# A minibinder for Rhodococcus molybdenum cofactor biosynthesis protein MoaE

Target: MTIHPNPPGAAVPFEVGDDICTGSVWVGVDSGPLSVDAAMQWAVLPQCGAIVAFSGVVREASDGCVGVESIDYEVYAAAVTPRLFEISRCALERWPMLGRIVLRHRCGRVELGESSVVVVVSSPHRGDAFEAAEFCIDVLKRTVPVWKLEHSSTESQWVETGVLIETVAESARHWDLDHASSTRTRNRGIS

Starting binder: GVSEAVKESWDKIGDRLAQNREKLFPGASDEEFKEKLIEQAMKIFSLTEEEAKELDIDEIVKR

Computed backbone of the complex, before any changes:
């Protein structure tokens, strides 16, 4: 009996071109809407009892700014897709029991309430899935070069973020320092 | 070599870095700014130093 590489009925958008999709990793940049559901369905594996999804959503507030209606994301696919793959590889090395990882970022115009970034992680048990999903989004935010043009009803404004990015190794080290106490608590085994 | 997609992306990213030069690297000489641009290109595109030098770094410095 062979294990099917993809779950039955999963809607997996594999595009020839900029996407990188392996048996365990699906990363890329999308000009159209992101599907959290498709990513979660793709992440299903027989050995995985947990799937965690994070969606970064455009909201009406930005650092005390006026009501945001949309954001135009300037995303450099030549840098972003390989970086998303690098992050996923780093996560798989840190949590060897993970099943699948989906990291996708939207480019172009994203409306209020729509997802700009999706992170999905599957694992045998929920602890690793939550931890790895948090790692992926935290590292993504420090290492992926993205520029944002925020639009309100009356004006548009560039948001200067991520211009001086870290390497994945640097960001992972910062993540470890930020989470050291949580790691020690879990390592005691009883609590 | 460095792909055309990387060169096109670098042109846009370089504009952003040049537009913010004084904020990001206060008081940097042209030579110092050039070194920072090479470092950023290496980090952004996972390039070796030799590959980063294939990009139009001197043109960005002039902007």
């Amino acid at each position: 009996m062979t294990i099917h590489p993809n779950p039955p009925g999963a809607a997996v958008p594999f595009e020839v071109g900029d996407d990188i999709c392996t048996g365990s990793v699906w990363v890329g940049v999308d000009s159209g809407p992101l599907s959290v559901d498709a990513a979660m369905q793709w992440a299903v594996l027989p050995q995985c009892g947990a799937i965690v999804a994070f969606s970064g959503v455009v909201r009406e507030a930005s650092d005390g700014c006026v009501g945001v209606e949309s954001i135009d994301y300037e995303v450099y696919a030549a840098a972003v897709t390989p970086r998303l793959f690098e992050i996923s590889r780093c996560a798989l090395e840190r949590w060897p029991m993970l099943g699948r990882i989906v990291l996708r970022h939207r480019c172009g115009r994203v409306e209020l309430g729509e997802s700009s970034v999706v992170v999905v992680v599957s694992s045998p048990h929920r602890g690793d899935a939550f931890e790895a999903a948090e790692f992926c989004i935290d590292v993504l935010k420090r290492t992926v070069p993205v520029w944002k043009l925020e639009h309100s009803s009356t004006e548009s404004q560039w948001v200067e973020t991520g211009v001086l990015i870290e390497t994945v190794a640097e960001s992972a080290r910062h993540w470890d320092l930020d989470h050291a106490s949580s790691t020690r608590t879990r390592n005691r085994g009883i609590s | 070599g460095v792909s055309e997609a990387v060169k096109e992306s670098w042109d846009k990213i370089g504009d952003r870095l040049a537009q913010n030069r004084e904020k990001l690297f206060p008081g940097a000489s042209d030579e110092e700014f050039k070194e920072k641009l090479i470092e950023q290109a290496m980090k952004i595109f996972s390039l070796t130093e030799e590959e980063a030098k294939e990009l139009d770094i001197d043109e960005i410095v002039k902007r």

All structures and binding effects here are computed predictions, not experimental findings.

## The two helices and the target's loops

The binder's Leu24, in its first helix, rests on target Val163 and Leu164. Ile44, in its second, touches target Ile165 and makes a backbone hydrogen bond to Arg83. Which way, if any, do arginine in place of Leu24 and asparagine in place of Ile44 move binding?

Prediction: Downward. Arg24 forms a salt bridge with target Glu160, but the Val163 contact and Arg83 bond disappear. Polar side chains may suit these greasy surfaces poorly. The starting design remains the current lead.

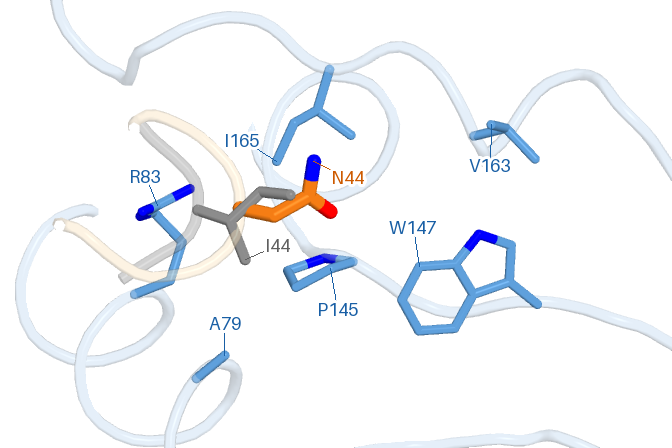
Asparagine in place of Ile44 near target Arg83, Pro145 and Ile165, with old side chains gray, new ones orange and target residues blue. Each close-up shows one of several predicted models, with close polar atoms joined by dashes; the text follows the consensus of the predictions, so the two can differ.

On the binder's first helix, Lys12 touches target Tyr76, and Leu17 touches target Val163. Is binding better with valine in place of each?

Prediction: No, it is worse. Val12 has no lasting contact, while Val17 still reaches Val163. Valine's low helix propensity may contribute.

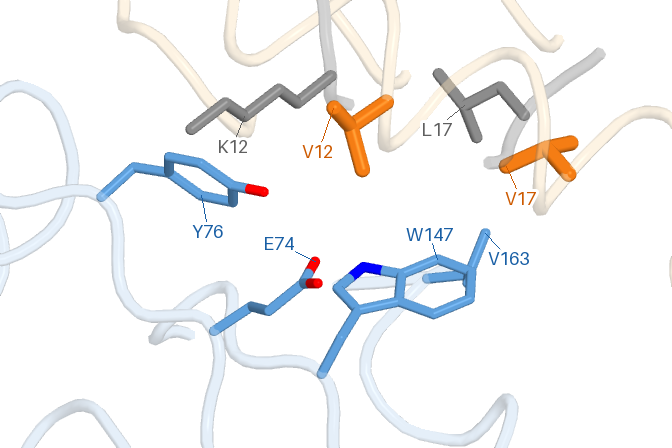
Valine in place of Lys12 and Leu17, near target Tyr76 and Val163.

The binder's loop residue Ser46 hydrogen-bonds to target Arg83. What do aspartate in place of Ser46 and isoleucine in place of Leu17, beside target Val163, do to engagement?

Prediction: Probably nothing, so neither change is kept. Asp46 loses the bond, Ile17 only grazes Val163, and binder Ser9 gains a hydrogen bond to target Glu15. The Ser46 bond seems dispensable.

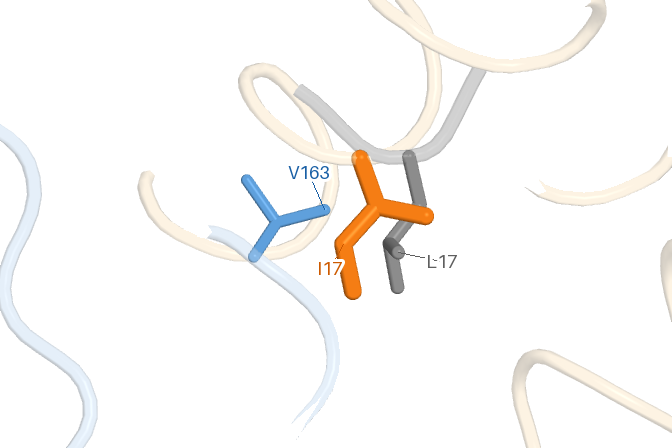
Isoleucine in place of Leu17, beside target Val163.

On the binder's second helix, Gln40 contacts target Leu164, and Phe45 covers target Ala78 and Ala79. Is a variant with tyrosine in place of Gln40 and leucine in place of Phe45 favourable or unfavourable?

Prediction: Unfavourable. Tyr40 bonds to the backbone of target Gly162, but Leu45 misses Ala78, and binder Leu24 and Phe25 leave Leu164. Lost nonpolar packing may outweigh the new bond.

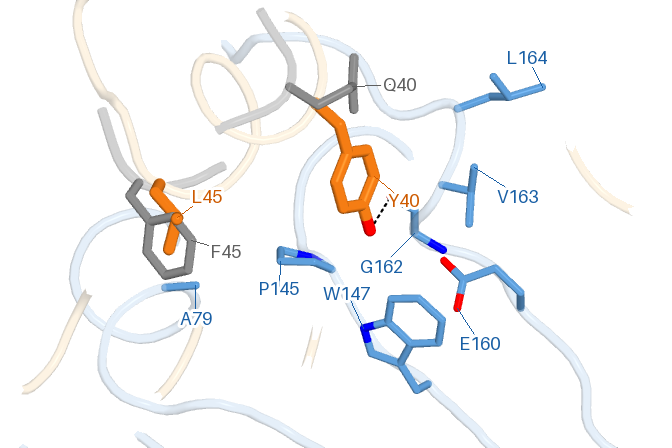
Tyrosine in place of Gln40 and leucine in place of Phe45, near target Ala79, Gly162 and Leu164.

## The first helix and the binder's loops

Binder Lys23 forms a salt bridge with target Glu160, and Leu24 lies against target Val163 and Leu164. True or false: valine in place of Lys23 with tyrosine in place of Leu24 strengthens binding?

Prediction: True, greatly, and this variant becomes the current lead. Val23 has no steady contact, but Tyr24 hydrogen-bonds to Glu160 and lies against it and Val163. The binder shifts, bringing its Arg16 into a salt bridge with Glu160. A ring with a hydroxyl plausibly suits this partly polar, partly greasy loop.

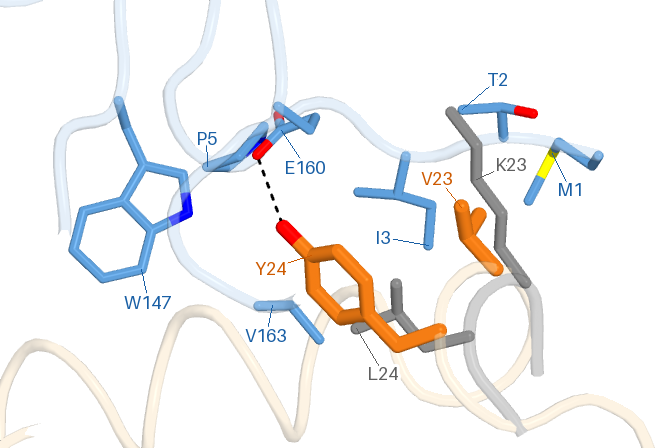
Valine in place of Lys23 and tyrosine in place of Leu24 near target Glu160 and Val163, with the old binder laid onto the new pose.

The binder's first-helix Gln19 has no regular target contact, while Ser46 bonds to target Arg83. Where does binding go with glutamate in place of Gln19 and asparagine in place of Ser46?

Prediction: Down. Asn46 bonds to target Arg83 and Glu86, and Glu19 stays out of contact. Binder Ser9 and Arg16 lose their links to target Glu15 and Glu160, respectively. Added negative charge may be unwelcome near these acids.

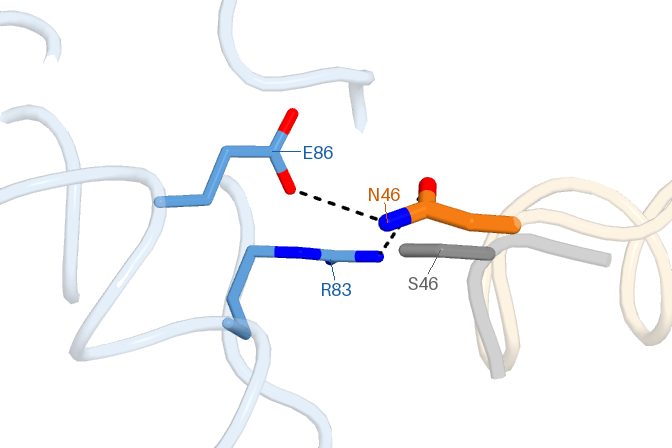
Asparagine in place of Ser46, beside target Arg83 and Glu86.

On the binder's first helix, Ser9 bonds to target Glu15 and touches Tyr76, while Leu17 now just brushes target Val163. Does binding improve with alanine in place of Ser9 and tyrosine in place of Leu17?

Prediction: Yes, by a lot, and both changes enter the current lead. Ala9 keeps only the Tyr76 contact, and Tyr17 lightly touches target Trp147, Leu164 and Ile165. Binder Tyr24 gains a hydrogen bond to Trp147, and Asn20 and Val23 meet target Glu160. Alanine may steady the helix while the larger ring improves the fit.

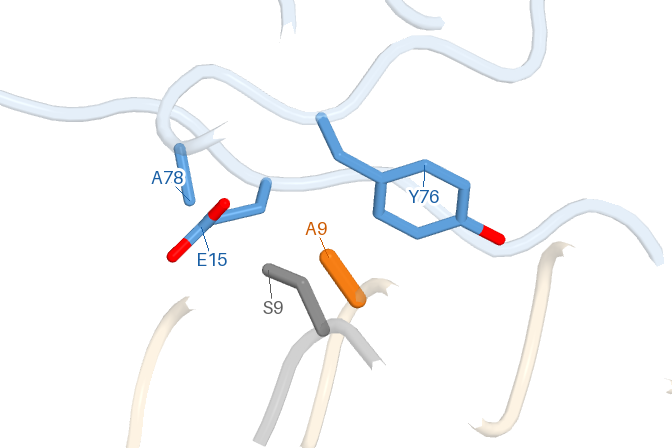
Alanine in place of Ser9, near target Glu15, Tyr76 and Ala78.

Binder Lys12 rests on target Tyr76, and the loop residue Phe25 on target Leu164. What follows for engagement from glutamate in place of Lys12 and tyrosine in place of Phe25?

Prediction: Probably much weaker engagement. Both contacts survive, but binder Tyr24 loses its Trp147 bond and Arg16 its Glu160 salt bridge. Glu12 may be repelled by nearby target Glu74, though the changes cannot be separated.

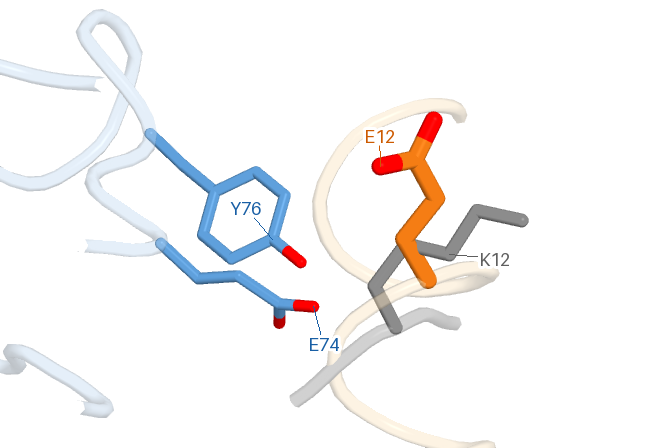
Glutamate in place of Lys12, near target Glu74 and Tyr76.

The binder's first-helix Ile13 sits against target Tyr76 and Trp147. Gln40 touches target Leu164 and bonds to the Ile165 backbone. Is methionine in place of each favourable for binding?

Prediction: Unfavourable. Met13 retains both aromatic partners, but Met40, lacking an amide, makes no hydrogen bond and only skims Ile165. Several binder contacts with target Glu160 also vanish, suggesting a looser fit.

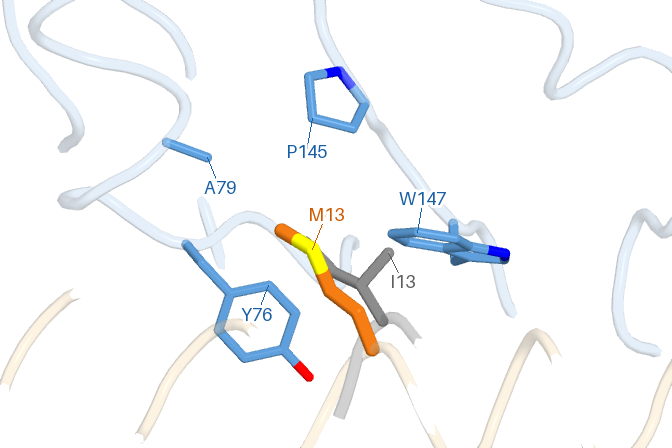
Methionine in place of Ile13, near target Tyr76 and Trp147.

## Around the target's Ala79, Glu160 and Glu170

Binder Gln40 holds target Leu164 and Ile165, and Phe45 now rests on target Ala79. True or false: lysine in place of Gln40 with histidine in place of Phe45 strengthens binding?

Prediction: False; it gets much weaker. The variant cannot be placed reliably on the target, so its contacts are unknown. A charge and a more polar ring may be poor partners for these nonpolar residues.

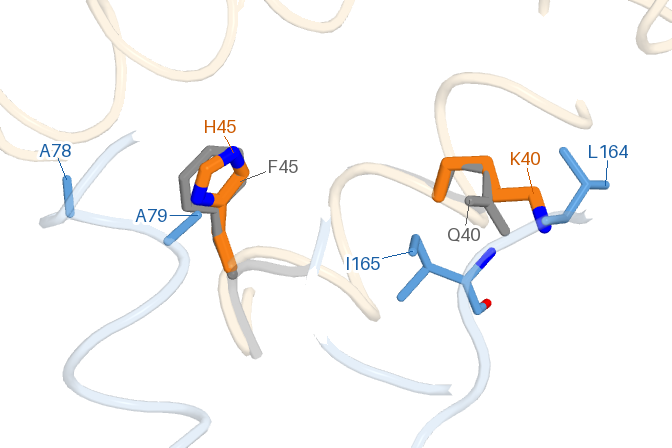
Lysine in place of Gln40 and histidine in place of Phe45, laid onto the earlier pose near target Ala79, Leu164 and Ile165.

Binder Val23 touches target Glu160. Tyr24 bonds to target Trp147 and Glu160 and lies along Gly162 and Leu164. In what direction do serine in place of Val23 and leucine in place of Tyr24 move binding?

Prediction: Downward. Ser23 bonds to Glu160, but Leu24 contacts only target Val163, and binder Ile13 leaves Trp147. This supports a role for tyrosine's reach and hydroxyl without isolating it.

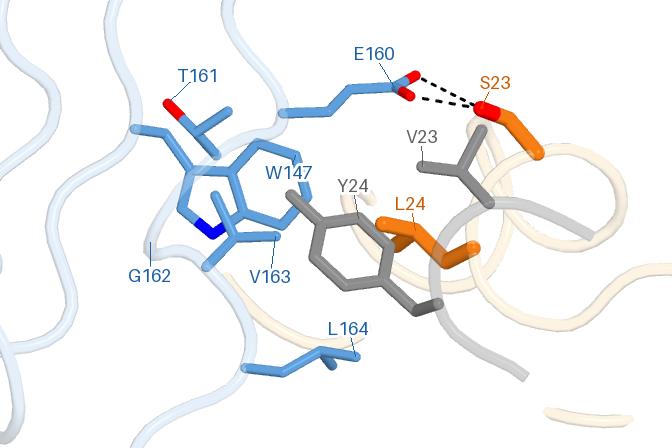
Serine in place of Val23 and leucine in place of Tyr24, near target Trp147, Glu160 and Val163.

The binder's first-helix Ala5 grazes target Glu15 and Ala78. Its second-helix Lys43 touches target Thr167, forms a salt bridge with Glu170 and bonds through its backbone to Arg83. Is binding better with serine in place of Ala5 and glutamate in place of Lys43?

Prediction: No, it is far worse. Ser5 keeps the same faint contacts. Glu43 retains Arg83 and Thr167 but puts a negative charge beside Glu170, making repulsion the likely cause.

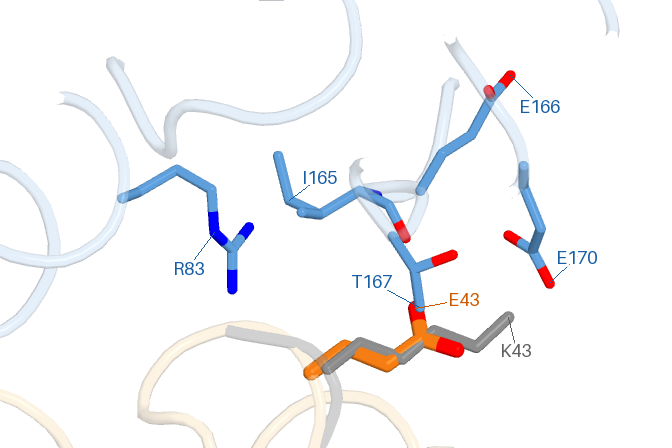
Glutamate in place of Lys43, near target Arg83, Thr167 and Glu170.

Binder Lys43 pairs with target Glu170, and Phe45 covers target Ala79. How do leucine in place of Lys43 and glutamate in place of Phe45 affect engagement?

Prediction: They probably weaken it sharply. Leu43 loses the salt bridge, Glu45 finds no stable partner, and binder Ile13 and Tyr24 lose their packing and hydrogen bond, respectively, with target Trp147. A carboxylate seems a poor match for an alanine surface.

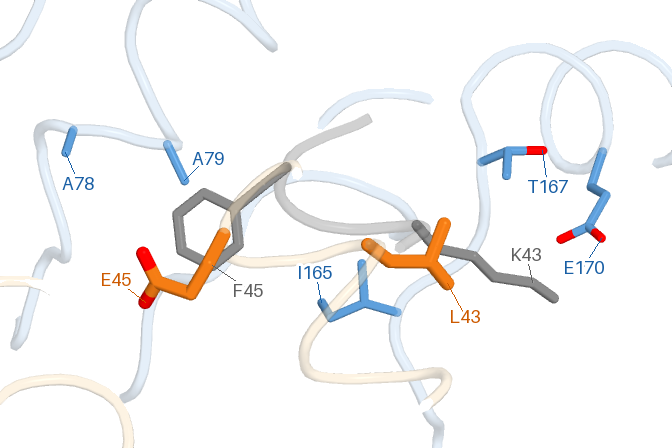
Leucine in place of Lys43 and glutamate in place of Phe45, near target Ala79 and Glu170.

On the binder's first helix, Lys12 touches target Tyr76, and Asn20 touches target Glu160. Are glycine in place of Lys12 and glutamine in place of Asn20 favourable or unfavourable together?

Prediction: Favourable, and the variant becomes the current lead. Gly12 scarcely meets target Glu74 and Tyr76, while Gln20 stays on Glu160. Binder Arg16 and Tyr24 lose their polar links to Glu160, so the contacts do not explain the gain.

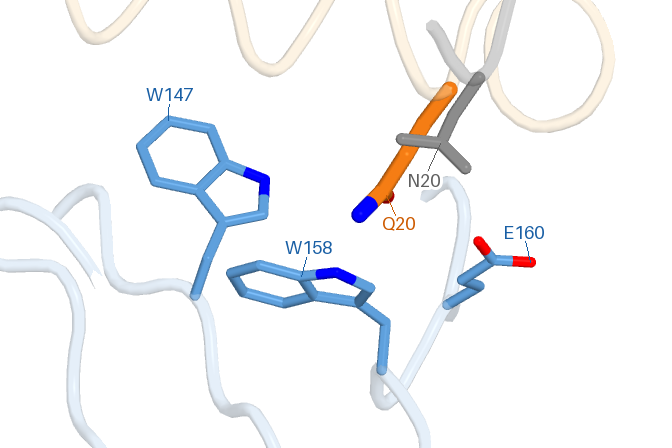
Glutamine in place of Asn20, near target Trp147, Trp158 and Glu160.

Binder Gln40 touches target Leu164 and Ile165, bonding to the latter's backbone, and Lys43 pairs with target Glu170. True or false: glutamate in place of Gln40 with threonine in place of Lys43 strengthens binding?

Prediction: False; binding is essentially unchanged, and neither change is kept. Glu40 retains only Leu164. Thr43 keeps the backbone bond to target Arg83 and touches Ile165. Neither the Glu170 salt bridge nor the Ile165 hydrogen bond appears essential.

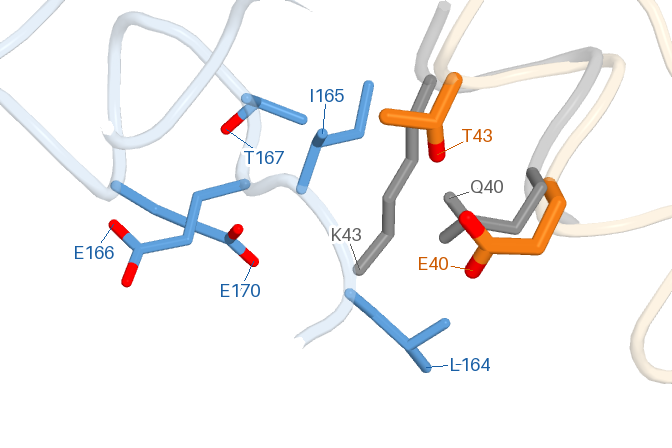
Glutamate in place of Gln40 and threonine in place of Lys43, near target Leu164, Ile165 and Glu170.

## The interface as a whole

The best design carries Ala9, Gly12, Tyr17, Gln20, Val23 and Tyr24. It is predicted to bind far better than the starting design, with a confidently modelled interface.

Its sequence: GVSEAVKEAWDGIGDRYAQQREVYFPGASDEEFKEKLIEQAMKIFSLTEEEAKELDIDEIVKR

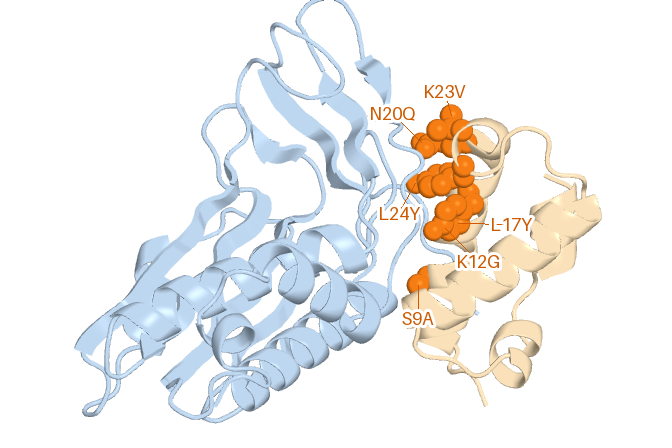
The final complex, with the target pale blue, the binder pale orange and side chains that differ from the start as orange spheres.

The predictions favor a first helix that covers the target's aromatics: small Ala9 on Tyr76, nonpolar Ile13 on Tyr76 and Trp147, and Tyr17 on Trp147. Binder Arg16 lies against Trp147 and Trp158 while pairing with Glu74. Tyr24 bonds to Trp147 and lines the target loop from Gly162 to Leu164, with binder Gln20 and Val23 on Glu160 and Phe25 on Leu164.

On the second helix, they favor Gln40 beside target Leu164 and Ile165, nonpolar Ile44 on Pro145 and Ile165, and aromatic Phe45 on Ala79. The backbone at binder positions 43 and 44 holds target Arg83.

Because changes come in pairs, individual credit is uncertain. Still, the predictions argue against glutamate at binder positions 12 and 43, near target Glu74 and Glu170, and against giving up the rings at 24 and 45. They seem to reward close nonpolar fit more than any single salt bridge.